# Fitting a nanobody to a bacterial YCII-related domain

A protein surface that mixes hydrophobic and acidic side chains poses two problems at once. A binder must cover the nonpolar groups closely without stranding the charged ones away from water or a polar partner. The target here, a bacterial YCII-related domain-containing protein, presented such a surface to a 119-residue nanobody. All structures were predicted, and every verdict on binding was computed from them rather than measured.

Target sequence: MILYSAYFKTVNKALDEEIRQAHLDYIYKLMDDGVIVAKGPFTDHSGGLIIYKASDFEEASGYVMQDPVCLHGSRTVEIKEWKSSLEV

Starting nanobody: EVQLVESGGGVVQPGGSLRLSCAASGSIANAFMVAWYRQAPGKQRELVALIDRGGGTESADSVKGRFTISRVNAKDTVYLQMNSLRPEDTALYYCYMVYISERRLYQYWGQGTLVTVSS

Folding the sequences together gives this model.
């Protein structure tokens, strides 16, 4: 199915730590809503990957850019439309 | 590539007003999001105000009621009206824009305009 990958790169570590709980609260809300299907930090602490269920790139971008880490600019992000083998 | 150029910064007394402008080198009519950020010396960069694609606005609690973001698409320009300025508003102010095109997200920052609030 078509999913959306968001590749996050942390660019302000102190700010990112300050807003971490707000980020997690947002992420868990989207997981509860069935929007986020997978998430996790990279083991090198450079950022993380989140996989979104959305109808198109614009909807996915809305979910991504409302994340506190994007709103406050603690991370940069790249979004790709992903033709996945997953069915969720 | 879109270039963003801020202007309108300067030195102002407490309680004063300034209007910042951000001129884009391309159309802003289709911008997904436009925003102002600021960074004070020794502090982290923070969001000041934004306009989303639907025209909704958000402002930081520290500037609510004092600062107003607006846009004029015909001029490809975003404004920040700053009223009742305080010394803690002293910062370098950055324009930020997000576009979506061809299933890619594009992000652009200006170089900043300095606002100093002091007597």
């Amino acid at each position: 199915m078509i999913l959306y990958s968001a590749y996050f790169k942390t660019v302000n570590k102190a700010l990112d730590e300050e807003i971490r709980q707000a980020h997690l609260d947002y992420i868990y809300k989207l997981m509860d809503d069935g929007v986020i299907v997978a998430k996790g930090p990279f083991t090198d602490h450079s950022g993380g990957l989140i996989i979104y269920k959305a109808s198109d790139f614009e909807e996915a971008s809305g979910y991504v850019m409302q994340d506190p880490v994007c709103l406050h600019g603690s991370r940069t992000v790249e979004i790709k439309e992903w033709k996945s083998s997953l069915e969720v | 590539e879109v270039q963003l150029v801020e202007s309108g910064g300067g030195v102002v007394q407490p309680g004063g007003s300034l209007r910042l402008s951000c001129a884009a080198s391309g159309s802003i009519a289709n911008a997904f999001m436009v925003a102002w950020y600021r960074q004070a010396p020794g502090k982290q960069r923070e969001l000041v105000a934004l306009i989303d694609r639907g025209g909704g606005t958000e402002s930081a609690d520290s500037v609510k009621g004092r600062f107003t973001i607006s846009r004029v698409n015909a001029k490809d320009t975003v404004y920040l009206q700053m009223n009742s300025l305080r010394p803690e508003d002293t910062a370098l102010y950055y324009c930020y824009m997000v576009y979506i095109s061809e299933r890619r997200l594009y992000q652009y920052w200006g170089q900043g305009t300095l606002v100093t609030v002091s007597s």

Numbering runs sequentially along each chain, without an antibody scheme. Target residues are always marked as such, and all others belong to the nanobody.

In the starting model, Phe32 of CDR1 and Val98, Ile100, Arg103 and Leu105 of CDR3 lay against the region around target Phe57 and Met65. Arg53 of CDR2 paired with target Glu58. From the framework, Gln44 touched target Leu15, while Tyr37 rested on target Leu71 and hydrogen-bonded to its backbone. Each design was made from, and compared with, the best design so far.

## 1. Arg53Lys, Ile100Val and Leu105Val

Arg53 formed a salt bridge with target Glu58, Ile100 lay against target Phe57 and Ser61, and Leu105 contacted target Met65 and Ile79. Shortening all three gave a poorer predicted binder, which was set aside. No reliable binding geometry emerged, so the loss could not be traced to any one mutation.

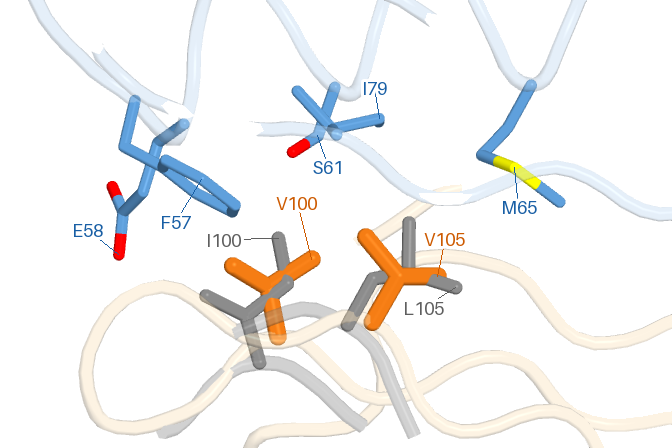
Leu105Val and Ile100Val near target Phe57, Ser61, Met65 and Ile79, with old side chains in gray, new ones in orange and target residues in blue. Here and below, any dashes link polar atoms that lie close in one sampled model; a bond that most other predictions lack is treated as absent in the text.

## 2. Phe32Tyr, Val98Ala and Arg104Lys

Phe32 covered target Ser61, Gly62 and Met65, and Val98 also met that methionine. Arg104, in CDR3, only grazed target Phe57 and Glu78. Predicted affinity fell, and the complex could not be modelled with confidence. Burial of the new hydroxyl or thinner packing at position 98 may have contributed.

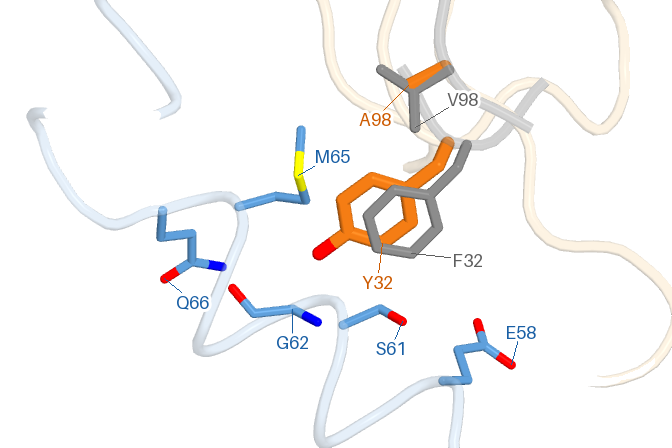
Phe32Tyr and Val98Ala beside target Ser61, Gly62 and Met65.

## 3. Ile100Tyr

Here a phenol ring replaced the isoleucine that touched target Phe57 and Ser61. The mutation was computed to be unfavorable and left the nanobody's placement uncertain. The space beside the target helix was probably too small for tyrosine.

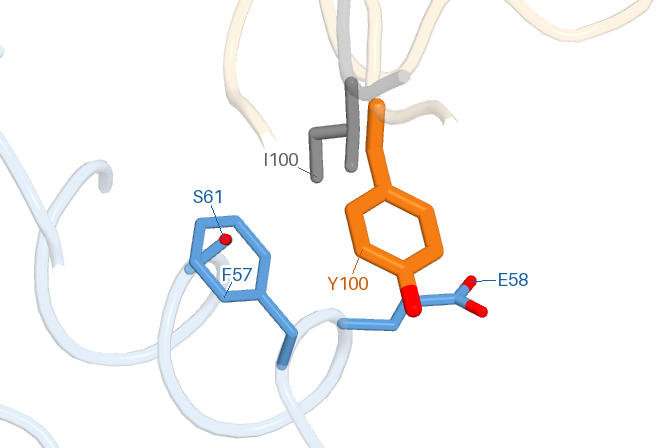
Ile100Tyr with target Phe57, Glu58 and Ser61.

## 4. Tyr96Thr

Tyr96, at the base of CDR3, made only glancing contact with target Met65. Threonine was predicted to be tolerated but offered no gain and was not kept. It made no persistent contact, and Leu105 lost touch with target Ile79. Neither interaction appeared essential.

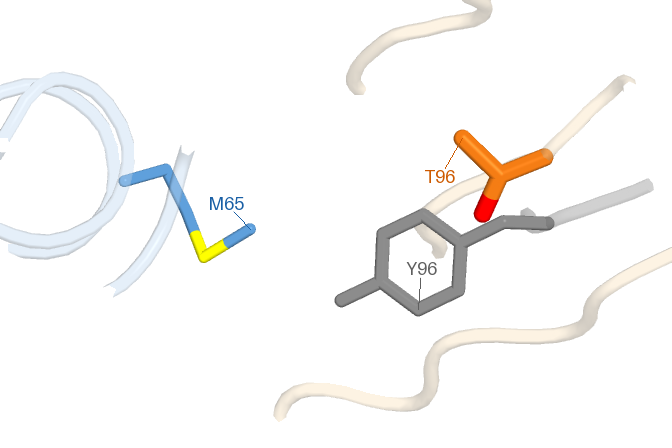
Tyr96Thr near target Met65.

## 5. Val98Tyr, Ile100Leu and Arg103Gly

Val98 rested on target Met65 and Ile100 on target Phe57 and Ser61. Arg103 lay along target Phe57 and formed a salt bridge with target Glu81. Together, the mutations were expected to reduce affinity, and no dependable pose was found. Crowding at position 98, altered branching at 100 and the missing side chain at 103 were all possible causes.

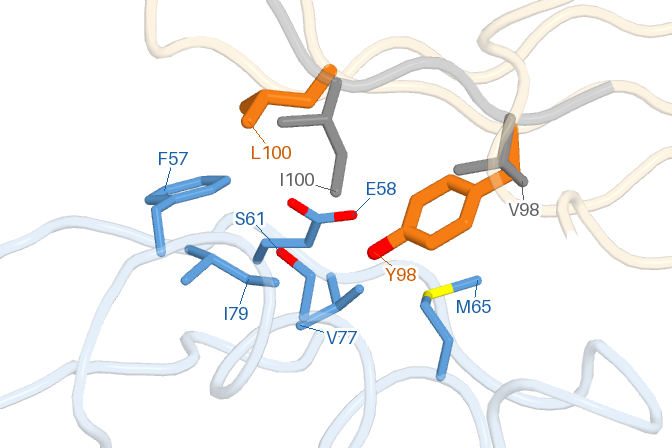
Val98Tyr and Ile100Leu, laid onto the earlier design's pose, near target Phe57, Ser61, Met65 and Ile79.

## 6. Phe32Gly, Val98Trp and Arg103Phe

This design removed the ring covering target Ser61, Gly62 and Met65. It also placed aromatics where Val98 met target Met65 and Arg103 met target Phe57 and Glu81. The combination was predicted to be damaging, and its docking remained unresolved. Bulk added in CDR3 apparently could not replace bulk removed from CDR1, and may itself have clashed.

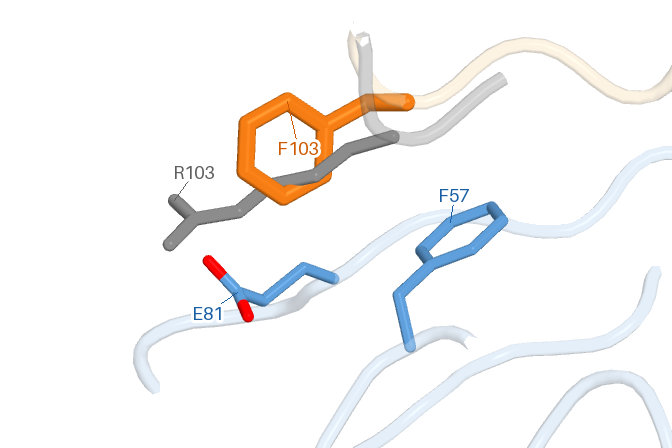
Arg103Phe beside target Phe57 and Glu81.

## 7. Arg103Leu

Leucine replaced the arginine that contacted target Phe57 and paired with target Glu81. Predicted affinity rose, making this the best design so far. Leu103 packed against both target residues, although the salt bridge was gone and Leu105 slipped away from target Ile79. An exposed ion pair often contributes little because water competes for both charges, so nonpolar packing against the phenyl ring was plausibly worth more.

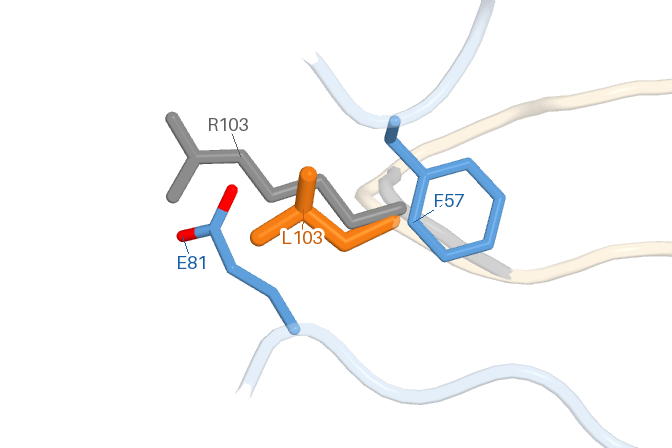
Arg103Leu with target Phe57 and Glu81.

## 8. Phe32Ile, Glu58Lys and Arg104Gln

Phe32 now lay against target Glu58, Ser61 and Gly62. The nanobody's own Glu58, in CDR2, had no lasting partner, and Arg104 brushed target Phe57. The result was a better predicted binder, and all three mutations were carried forward.

Ile32 retained target Glu58 and Ser61, Lys58 just reached target Gln66, and Gln104 remained peripheral. Met33 and Leu47 gained contacts with target Leu71. The smaller residue at 32 may have let the nanobody settle closer, and the charge reversal may have suited the acidic surface, but neither was tested alone.

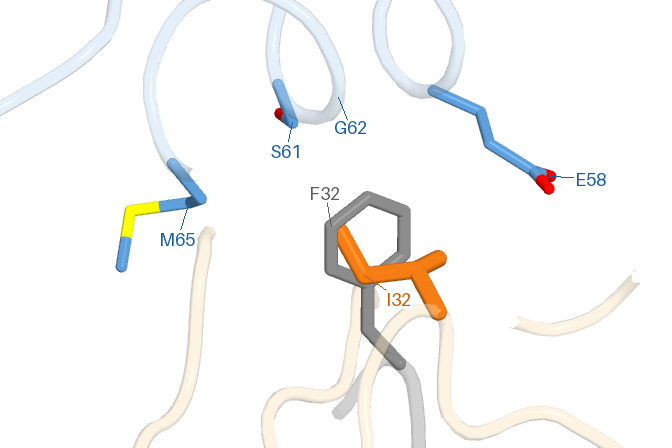
Phe32Ile against target Glu58, Ser61, Gly62 and Met65.

## 9. Leu105Tyr

In the model of the best design so far, Leu105 again touched target Ile79 as well as target Met65. Tyrosine was predicted to be severely damaging, and no credible complex was obtained. A long, rigid side chain with a polar tip probably could not fit this nonpolar space.

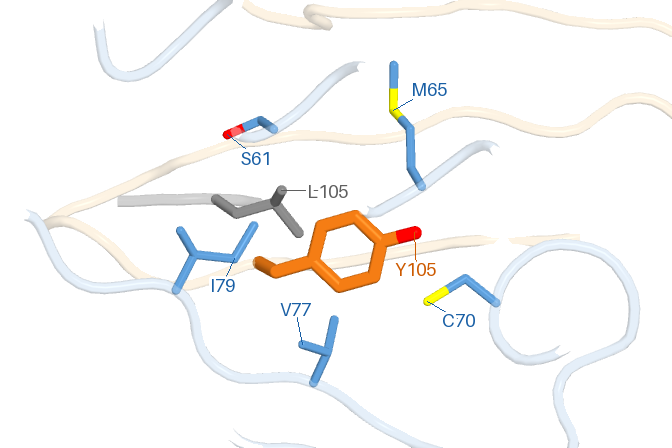
Leu105Tyr among target Met65, Cys70, Val77 and Ile79.

## 10. Leu103Thr

Threonine shortened the side chain that spanned target Phe57 and Glu81 and added a hydroxyl. Predicted affinity fell sharply, so leucine stayed. Thr103 still touched target Phe57 but no longer packed against target Glu81, suggesting that this position needed both reach and nonpolar surface.

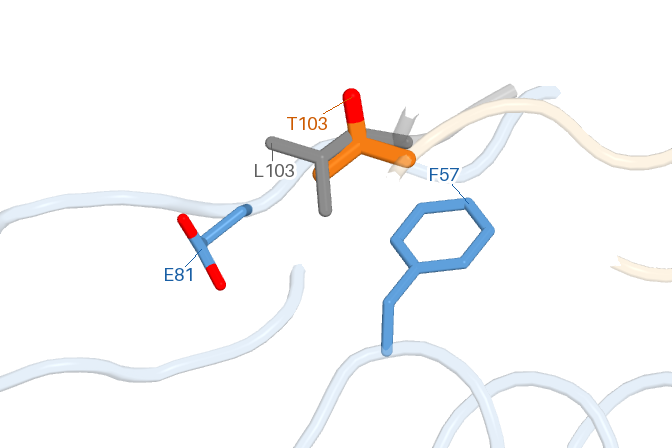
Leu103Thr near target Phe57 and Glu81.

## 11. Ile100Tyr in the updated background

Tyrosine was tried again at position 100, where isoleucine now contacted target Phe57, Glu58 and Ser61. This design was a much poorer predicted binder, with no well-defined pose. The intervening mutations had evidently made no room for the ring.

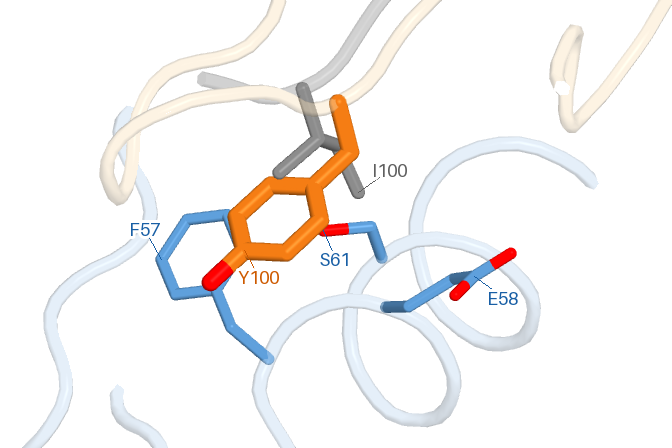
Ile100Tyr beside target Phe57, Glu58 and Ser61.

## 12. Ile100Val

Valine trimmed one carbon from the same contact with target Phe57, Glu58 and Ser61. The mutation was computed to be favorable and was retained. Val100 kept target Phe57 and Glu58 but released target Ser61, and a hydrogen bond between Gln44 and target Asn12 disappeared.

These lost contacts did not explain the gain, although a tight space would fit both this result and those with tyrosine. The loss in design 1, which also contained Val100, probably arose from its other mutations or its different background.

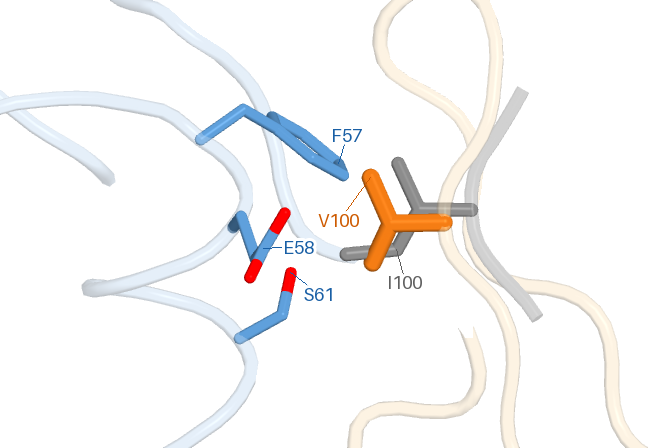
Ile100Val with target Phe57, Glu58 and Ser61.

## 13. Tyr106Phe

Tyr106, in CDR3, had no consistent contact with the target. Removing its hydroxyl left predicted affinity essentially unchanged, and the mutation was not adopted. Phe106 likewise stayed clear of the target, as expected for a position outside the interface.

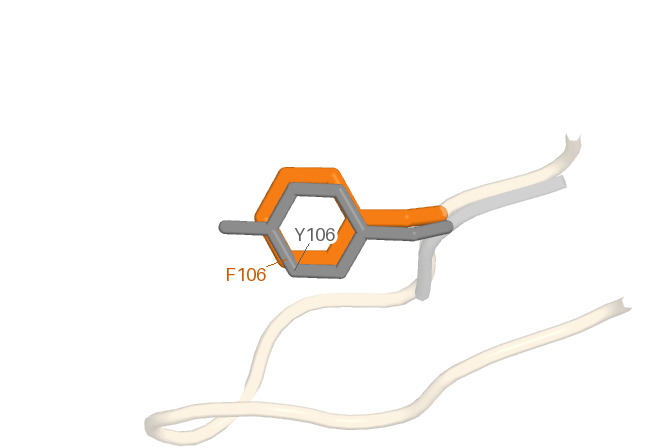
Tyr106Phe, with no target residue close enough to be drawn.

## 14. Leu50Trp, Lys58Asp and Leu103Val

Leu50, in CDR2, rested on target Leu71, Lys58 by now hydrogen-bonded to target Gln66, and Leu103 contacted target Phe57 and Glu81. This set was expected to reduce affinity and was discarded.

Trp50 and Val103 kept their predecessors' partners, but Asp58 found none, and Arg53 lost its salt bridge to target Glu58. New contacts from Gln44, Leu47 and Asp52 to target Asn12, His72 and Gln66, respectively, did not compensate. The polar losses offered one explanation, and the shorter reach of valine another.

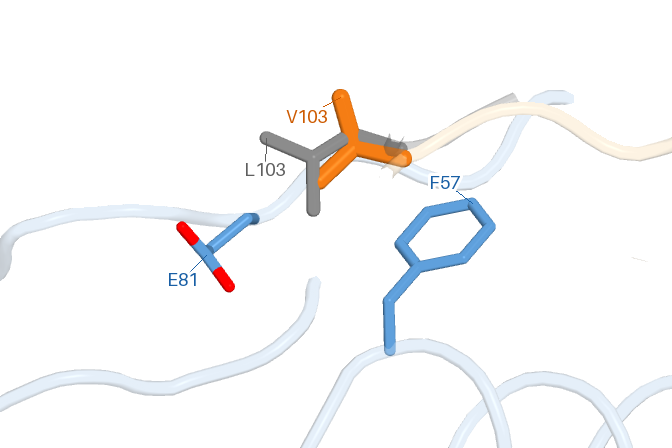
Leu103Val beside target Phe57 and Glu81.

## 15. Arg53Lys, Tyr99Leu and Glu102Gly

Arg53 both packed against and paired with target Glu58, whereas Tyr99 and Glu102 in CDR3 had no regular partners. The three mutations were predicted to be advantageous and became part of the best design so far.

Lys53 preserved the salt bridge with less packing, Leu99 remained out of contact, and Gly102 lightly touched target Phe57. Gln44 regained its hydrogen bond to target Asn12. Removing a carboxylate near an acidic surface, or freeing the loop with glycine, may have helped, but the contributions were not separated.

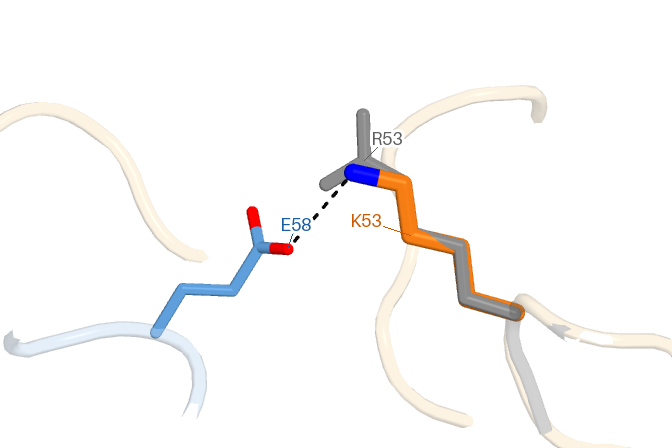
Arg53Lys with target Glu58.

## 16. Leu50His, Tyr96Phe and Val98Lys

Leu50 contacted target Leu71, while Val98 lay against target Met65 and Tyr96 skimmed it. The design was computed to be strongly unfavorable and was dropped. His50 and Lys98 still reached the same partners, and Phe96 made no stable contact. Because position 96 had tolerated threonine, the likelier cause was the cost of placing polar or charged groups against hydrophobic side chains.

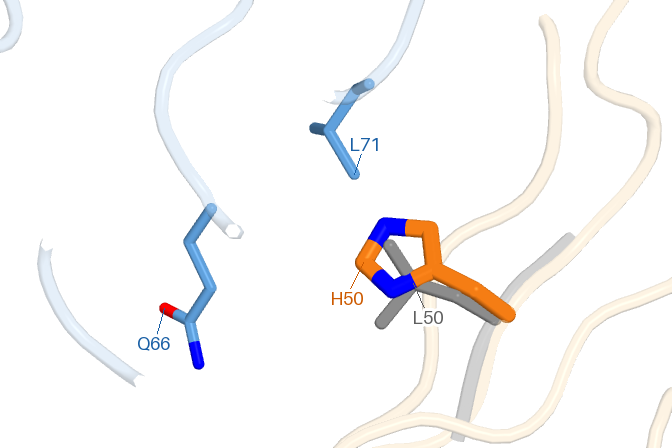
Leu50His near target Gln66 and Leu71.

## 17. Met33Leu

Met33, in CDR1, lay against target Leu71. Leucine was predicted to be neutral, so methionine remained. Leu33 made only light contacts with target Met65, Gln66 and Leu71, apparently trading one firm interaction for several marginal ones.

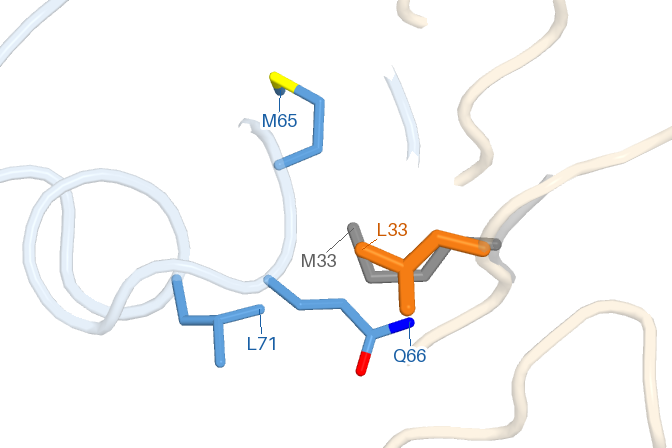
Met33Leu near target Met65, Gln66 and Leu71.

## The resulting nanobody

Design 15 was the best overall, a far better predicted binder than the starting nanobody, with a confidently modelled interface. It carried Phe32Ile, Arg53Lys, Glu58Lys, Tyr99Leu, Ile100Val, Glu102Gly, Arg103Leu and Arg104Gln.

Final sequence: EVQLVESGGGVVQPGGSLRLSCAASGSIANAIMVAWYRQAPGKQRELVALIDKGGGTKSADSVKGRFTISRVNAKDTVYLQMNSLRPEDTALYYCYMVLVSGLQLYQYWGQGTLVTVSS

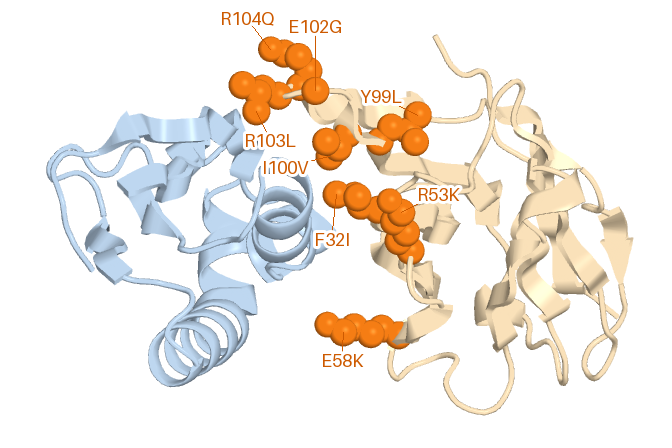
The final complex, with the target in pale blue, the nanobody in pale orange and side chains that differ from the start as orange spheres.

## What this target wants from a binder

The predictions favored aliphatic side chains of closely matched size. Val100 and Leu103 covered target Phe57, Val98 and Leu105 covered target Met65, and Ile32 lay against target Glu58 and Ser61. Met33, Tyr37, Leu47 and Leu50 surrounded target Leu71, with Tyr37 also hydrogen-bonding to its backbone. Single mutations gave the firmest evidence, favoring valine at 100 and leucine at 103, even at the cost of a salt bridge.

Around this core, the favored design paired Lys53 with target Glu58, Lys58 with target Gln66 and Gln44 with target Asn12, although these interactions were not tested individually. Positions 96 and 106 tolerated the single changes tried.

The predictions argued most clearly against tyrosine at 100 or 105 and a short polar residue at 103. On the weaker evidence of combined mutations, they also disfavored replacing Val98 or Leu50 and placing an acidic residue at the nanobody's position 58.